Mutating a minibinder against an ABM domain protein

Our target was an ABM domain-containing protein from Thermodesulfobacteriota: MLILIAKFRTKPERRKQMMEMSRGMLEPSRGEEGCIVYEFLRDPFDPDSFTFYEKWRSRKDLDLHFEMPHFKEFEKTFPDMIDGPESVVAYEVSGESVIA

We began with this 80-residue minibinder: NKEPISANSALWRLKILAYRADSAAETGNPKYAEIARKVQALISIVQRYPGLSDEQKLEIDDIREALLERYREVVAEEDQ

The predicted pose of the binder on its target:
């Protein structure tokens, strides 16, 4: 199981476009068989700071996500809408415990 | 004839493809060599983009070096 955390800042003038495009990623990505969690999150104290929080069944399922038409469409403009480098980190997890 | 993508989008694609190559090597995927060749070809394209920052050039160099090191590891394991 993988957890993928993607953090980035958007250009202020592209904020509305980023919000719309990222919202459009949710339903198609959640519909992928290997997708366990797919969330688009905003920092309540920084309007241009965003996070995708994702959980994938396997590395193969994440690789399939990168080949999906909805990801390839997002990829065309996403890197031009951000300020500075994004942070994208995959965590391989051996297990999890539900506390609440 | 698709429109050219920006340098930022090309570098993003390179980073994703490099991750996939690394994952293929770690999992013993038989398509590793094919993916690695695509990474190297994309490096050649991306490094020619105008307006790359010094930091972006270093990122491309780091990807190239990591790709070569991973290739050596995979070949050495196959010869065992």
């Amino acid at each position: 199981m993988l957890i993928l955390i993607a953090k980035f800042r958007t250009k202020p003038e592209r904020r509305k476009q980023m919000m719309e495009m990222s919202r459009g990623m949710l339903e198609p990505s959640r519909g992928e068989e290997g997708c366990i969690v797919y969330e688009f999150l905003r920092d309540p104290f920084d309007p241009d700071s965003f996070t995708f929080y994702e959980k994938w069944r396997s590395r193969k399922d994440l690789d399939l996500h990168f080949e999906m038409p909805h990801f390839k469409e997002f990829e065309k403009t996403f890197p031009d809408m951000i300020d500075g480098p994004e942070s994208v980190v995959a965590y391989e997890v051996s297990g999890e415990s539900v506390i609440a | 004839n698709k429109e050219p993508i920006s340098a930022n989008s090309a570098l993003w694609r390179l980073k994703i493809l490099a991750y996939r190559a690394d994952s293929a090597a770690e999992t013993g995927n038989p398509k590793y060599a094919e993916i690695a060749r695509k990474v190297q070809a994309l490096i050649s394209i991306v490094q020619r983009y105008p307006g790359l920052s010094d930091e972006q050039k270093l990122e491309i160099d780091d990807i190239r070096e990591a790709l070569l090191e991973r290739y050596r590891e995979v070949v050495a394991e196959e010869d065992q």

The site was mostly helical, with the target's Leu62, Phe66, Phe78 and Pro79 offering nonpolar surface among charged residues such as Arg59, Glu67, Asp80 and Glu86. The binder laid its first helix across it. Every structure and binding effect here came from computation, and nothing was measured. Each candidate was made from, and compared with, the best design so far, the incumbent.

1. Status of N8Y, I16L and S23V: predicted affinity diminished versus the starting design. The binder's Asn8 had rested on the target's Pro79 and its Ile16 on Phe66, while Ser23 only grazed the surface. Added bulk or altered branching may have spoiled the fit, but no reliable binding arrangement emerged to show how.

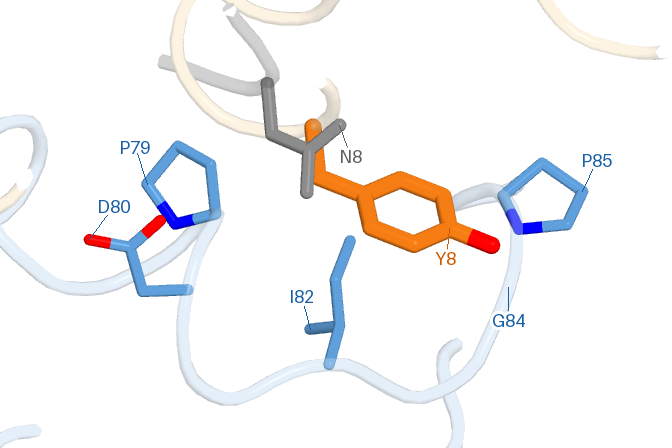
N8Y near the target's Pro79 and Asp80, with the old side chain gray, the new one orange and target residues blue. Dashes in these pictures mark polar contacts in a single prediction; the discussion ignores those that don't recur across predictions.

2. For W12Q, R13I and R20Q, the computed call was worse, and the placement became uncertain. The binder's Trp12 had covered the target's Glu75, Phe78, Pro79, Glu86 and Val88, and its Arg20 had formed a salt bridge with Glu67. Glutamine supplies neither a ring nor a charge, so either loss could have mattered.

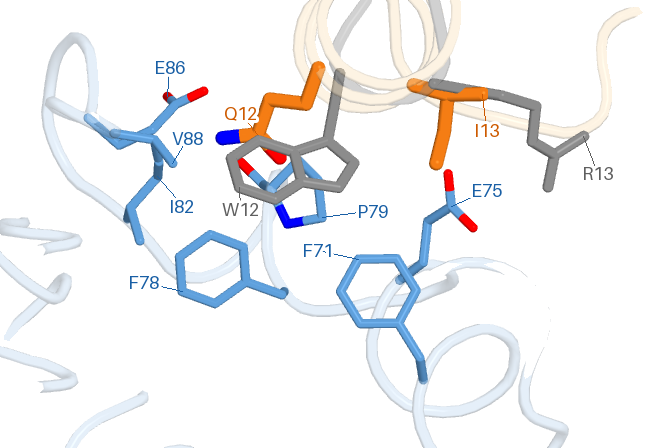
W12Q and R13I, overlaid on the earlier pose, near the target's Glu75, Phe78 and Pro79.

3. The R20E, S23A form of the binder was predicted to grip the target less tightly. It could not be placed with confidence. Putting an acid where the binder's Arg20 had paired with the target's Glu67 plausibly turned attraction into repulsion.

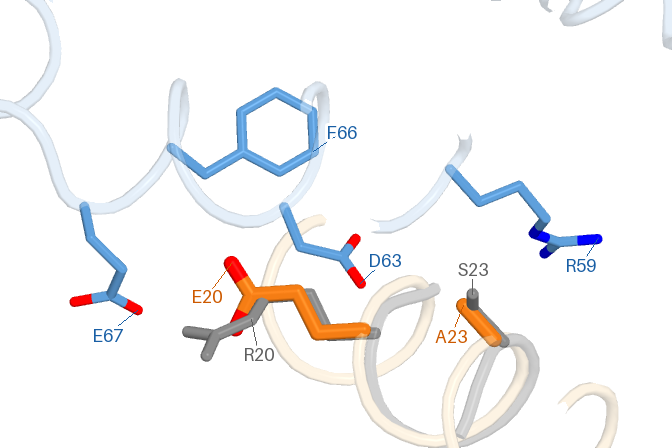
R20E and S23A beside the target's Arg59, Asp63, Phe66 and Glu67.

4. Status of N8Q and R13Q: modelled affinity fell below the incumbent's. The binder's Asn8 had lain against the target's Pro79, and its Arg13 had only brushed Glu75. No dependable complex emerged, and those modest contacts did not explain why.

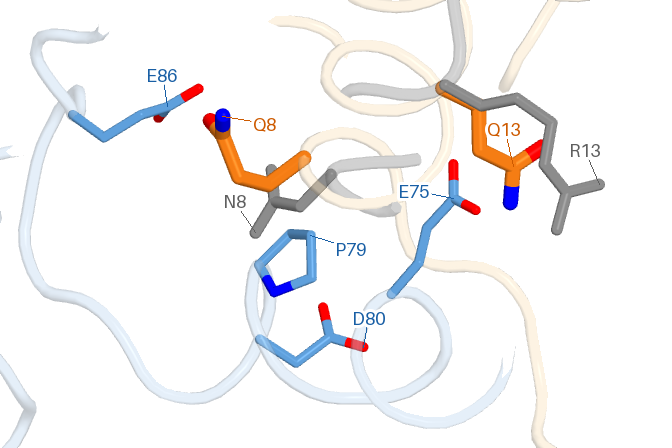
N8Q and R13Q, overlaid on the earlier pose, near the target's Glu75, Pro79 and Asp80.

5. For S9Y and T27Y, the predicted call was worse. The binder's Ser9 had hydrogen-bonded to the backbone of the target's Lys76, and its Thr27 had skimmed Arg59. Two large rings may have crowded these spots, though the model left the binder's position unresolved.

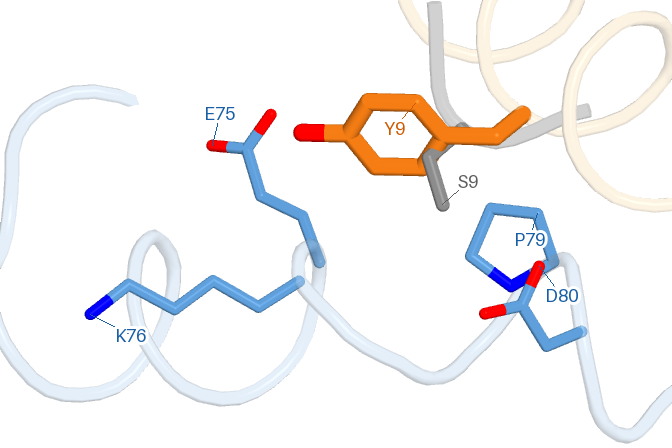
S9Y beside the target's Glu75, Lys76, Pro79 and Asp80.

6. The I16V, R20K, S23D form was expected to hold the target less tightly, and it found no convincing placement. The binder's Ile16 and Arg20 had both leaned on the target's Phe66. Valine is shorter, and lysine keeps the charge but lacks arginine's flat, hydrogen-bonding tip. The new aspartate may also have sat badly near the target's Asp63.

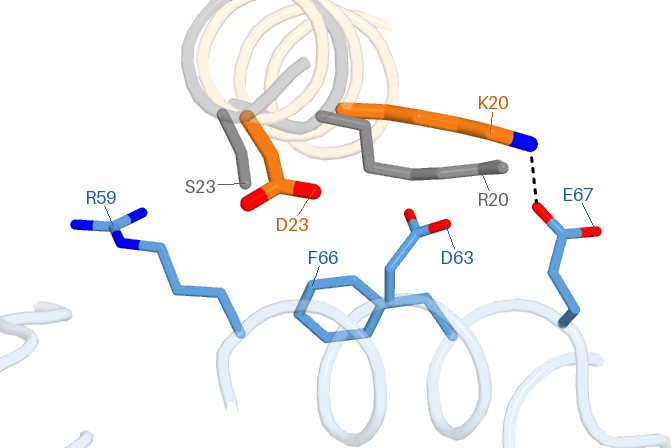
R20K and S23D near the target's Arg59, Asp63, Phe66 and Glu67.

7. Status of W12Y, I16G and R20K: predicted affinity diminished. Three of the binder's packing residues changed at once, and the geometry of binding became unclear. Glycine removed a side chain that had met the target's Phe66, and it also tends to destabilize helices.

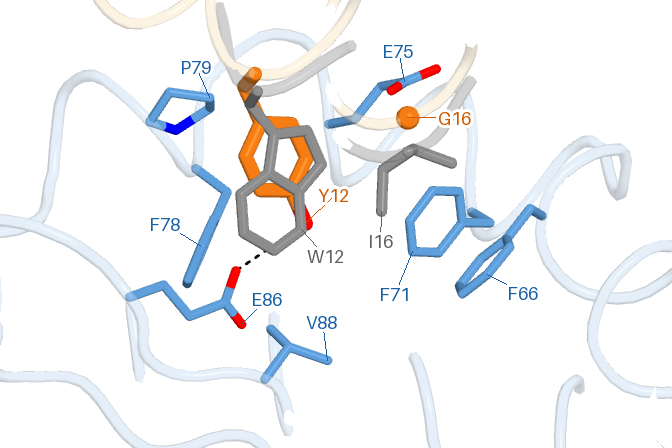
W12Y and I16G facing the target's Phe66, Phe71, Phe78 and Pro79.

8. For S9I, R13A and E26L, the modelled call was worse, with no trustworthy pose. Nonpolar replacements could supply neither the binder's Ser9 hydrogen bond to the target's Lys76 nor its Glu26 salt bridge to Arg59. We could not separate the mutations' effects, and the starting design remained the incumbent.

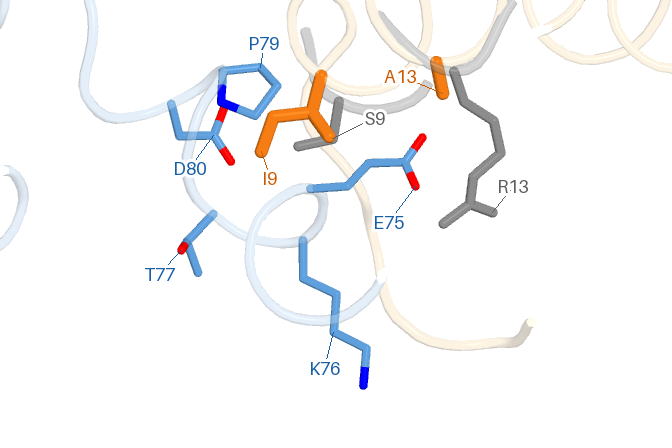
S9I and R13A, overlaid on the earlier pose, near the target's Glu75, Lys76 and Pro79.

9. The S9A, W12F form was predicted to grip more tightly, and it became the incumbent. The binder's Phe12 kept tryptophan's contacts with the target's Glu75, Phe78, Pro79 and Glu86, exchanging Val88 for Phe71. Ala9 gave up the hydrogen bond to the target's Lys76, so that bond was evidently dispensable, while the binder's Asn8 gained one to Asp80. A smaller ring may have seated better, or alanine may have steadied the helix.

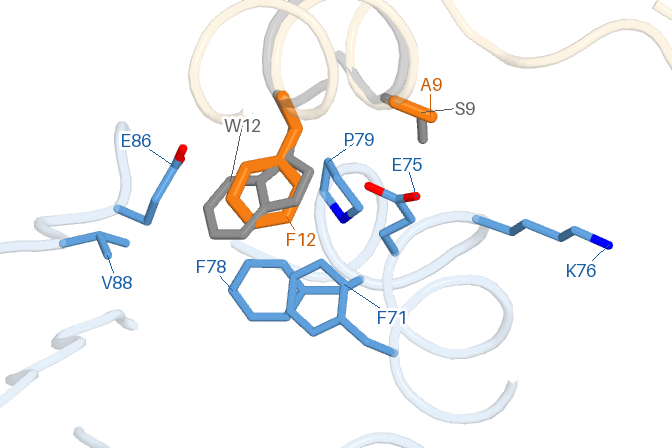
W12F and S9A among the target's Phe71, Glu75, Lys76, Phe78 and Pro79.

10. Status of A10L, D22R and L58F: predicted affinity improved greatly, and all three were carried forward. None of these positions touched the target steadily, before or after. Yet the binder's Tyr19 now reached the target's Ala90, Arg20 added a salt bridge to Asp63, and Ser23 settled against Arg59. The binder's Asn8 and Lys15 lost their links to the target's Asp80 and Glu86. The effect was presumably indirect, perhaps through how the binder's helices sat together.

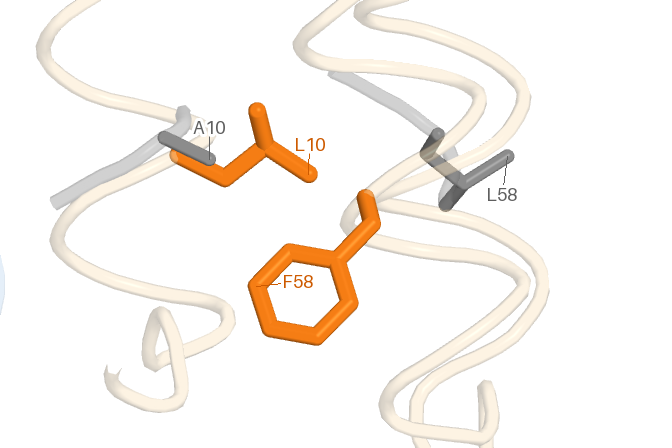
A10L and L58F, with no target residue near enough to draw.

11. For I16H and R20D, the computed call was far worse, and the binder had no credible placement. Its Ile16 had nestled against the target's Phe66 and Phe71, while its Arg20 bridged Asp63 and Glu67. Polar histidine probably suited the two rings poorly, and aspartate would have faced two like charges.

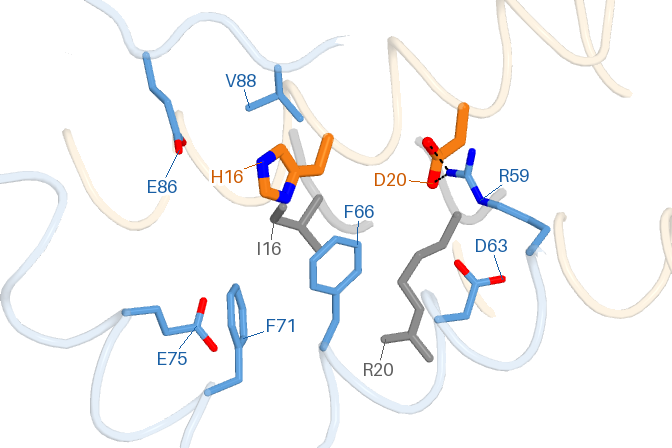
I16H and R20D near the target's Asp63, Phe66 and Phe71.

12. The R13S, Y19M, L68F form was predicted to grip much less tightly. The binder's Tyr19 had spanned the target's Leu62, Phe66 and Ala90, whereas methionine reached only Phe66. Ser13 largely let go of the target's Glu75. The binder's Phe68 now pressed on the target's Glu67, which lost its packing with Arg20 and its salt bridge with the binder's Arg72. The bridge from the binder's Glu26 to the target's Arg59 also went. A few new contacts apparently could not compensate.

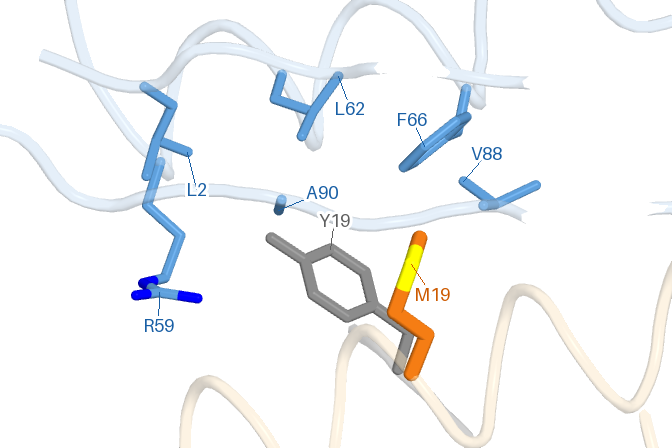
Y19M beside the target's Leu62, Phe66 and Ala90.

13. Status of F12Y and R20E: modelled affinity dropped sharply. Tyrosine added a hydroxyl to the binder's ring over the target's Phe78 and Pro79, and glutamate reversed the charge facing Asp63 and Glu67. Repulsion seemed the likelier cause, though the pose was too uncertain to confirm it.

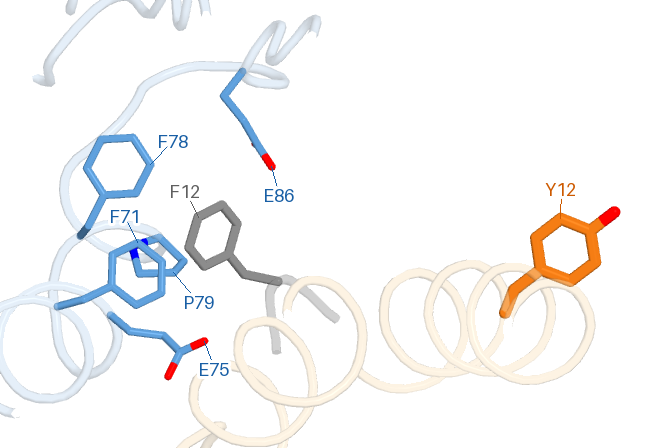
F12Y, overlaid on the earlier pose, near the target's Glu75, Phe78, Pro79 and Glu86.

14. For N8P, R13Q and D79E, the predicted call was better, making this candidate the incumbent. The binder's Pro8 still lay on the target's Pro79, Gln13 on Glu75, and Glu79 kept the salt bridge to Lys60. Its Ser23 stopped packing against the target's Arg59, so the contacts offered no clear explanation. Proline may have suited the start of the helix. R13Q had also appeared in candidate 4, which suggested that context mattered.

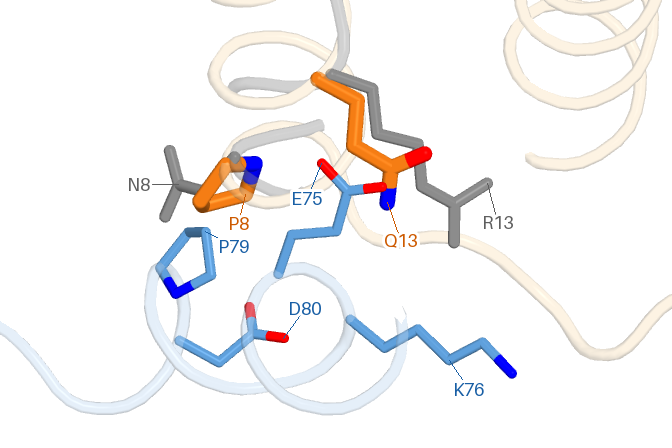
N8P and R13Q near the target's Glu75, Lys76, Pro79 and Asp80.

15. The R20V, E79T form was expected to hold the target far less tightly, and no firm binding mode emerged. The binder's Arg20 had paired with the target's Asp63 and Glu67, and its Glu79 with Lys60. Short, neutral side chains could replace none of those salt bridges.

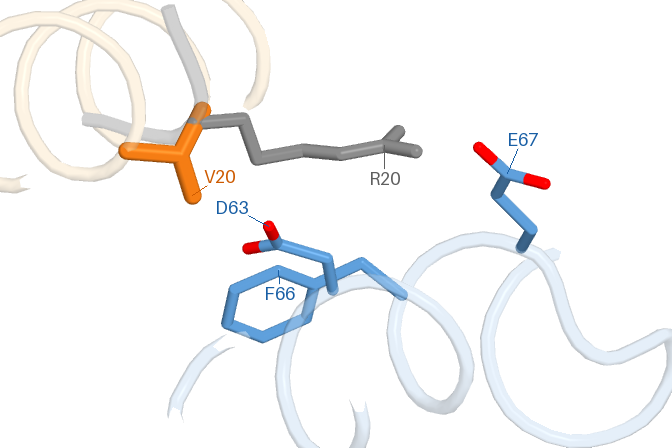
R20V facing the target's Asp63, Phe66 and Glu67.

16. Status of F12D and R20I: predicted affinity diminished steeply, leaving the placement in doubt. Aspartate removed the binder's ring from the target's Phe78 and Pro79 and put an acid near Glu75 and Glu86. Isoleucine offered no charge to the target's Asp63 and Glu67. Either could have been costly.

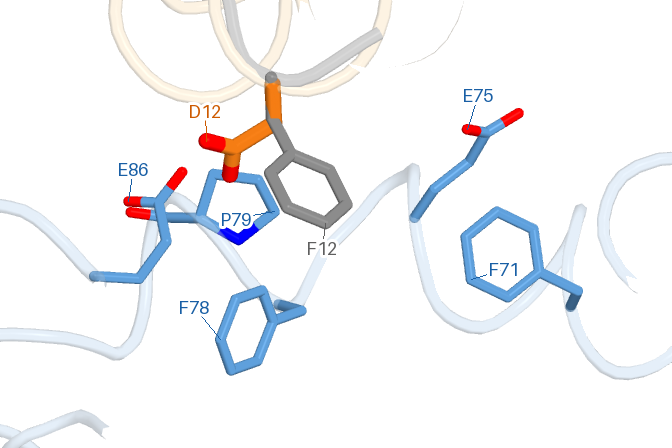
F12D, overlaid on the earlier pose, near the target's Glu75, Phe78 and Glu86.

17. For F12Y, R20L and S23T, the computed call was far worse. The binder's Tyr12 kept most of its packing and hydrogen-bonded to the target's Glu86, while Thr23 both bonded to and packed against Arg59. Leu20 touched the target's Asp63 and Phe66 but made no salt bridges, and the binder's Tyr19 slipped off Leu62 and Ala90. Those losses apparently outweighed the gains.

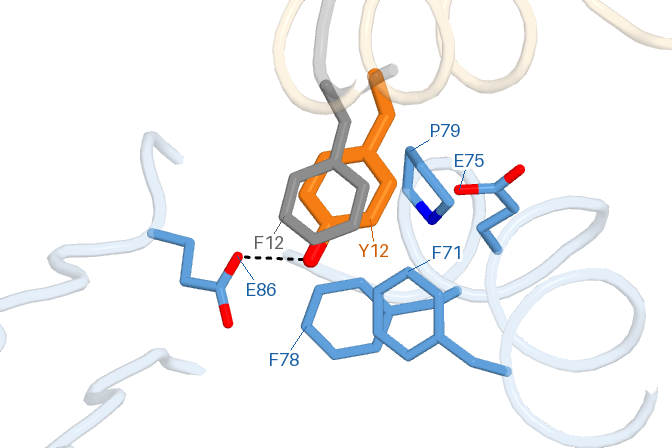
F12Y among the target's Glu75, Phe78, Pro79 and Glu86.

18. The Y19R, Y71I, V75A form was predicted to grip far less tightly, without a dependable pose. Arginine brought a charge to the target's nonpolar Leu62, Phe66 and Ala90. On the binder's third helix, isoleucine could not reproduce Tyr71's hydrogen bond to the target's Asp63, while Val75 had scarcely reached Lys60. The two lost tyrosines were the likelier cause.

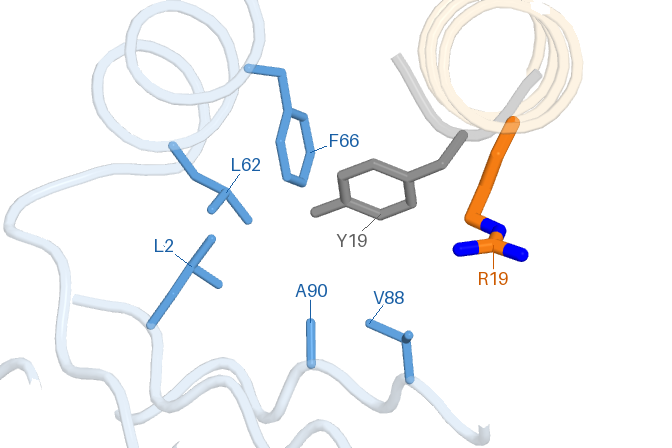
Y19R near the target's Leu62, Phe66 and Ala90.

Candidate 14 was the best overall, with a confidently modelled interface and far better predicted binding than the start. It carried N8P, S9A, A10L, W12F, R13Q, D22R, L58F and D79E: NKEPISAPALLFQLKILAYRARSAAETGNPKYAEIARKVQALISIVQRYPGLSDEQKFEIDDIREALLERYREVVAEEEQ

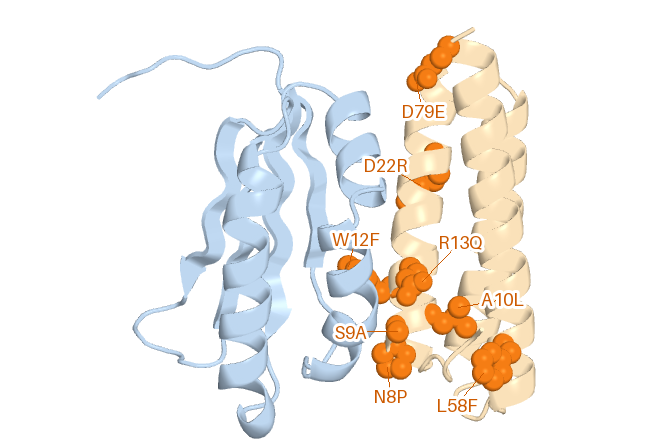
The final complex, with the target pale blue, the binder pale orange and side chains that differ from the start as orange spheres.

So what did this target want? Because mutations always came in groups, each preference was an inference. The predictions favored a nonpolar stripe along the binder's first helix: phenylalanine at 12 over the target's Phe78 and Pro79, isoleucine at 16 against Phe66 and Phe71, and tyrosine at 19 across Leu62, Phe66 and Ala90. They also favored arginine at 20, bridging the target's Asp63 and Glu67. Every candidate that replaced it fared worse, even with lysine.

Around that core, the favored design paired the binder's Ser6 with the target's Asp80, Glu26 with Arg59, Tyr71 with Asp63, Arg72 with Glu67, and Glu79 with Lys60. It kept positions 9 and 23 small, and changes away from the interface were worth exploring too. The predictions argued against acidic or neutral residues at 20, charges in the nonpolar stripe, and giving up central packing for hydrogen bonds at the edge.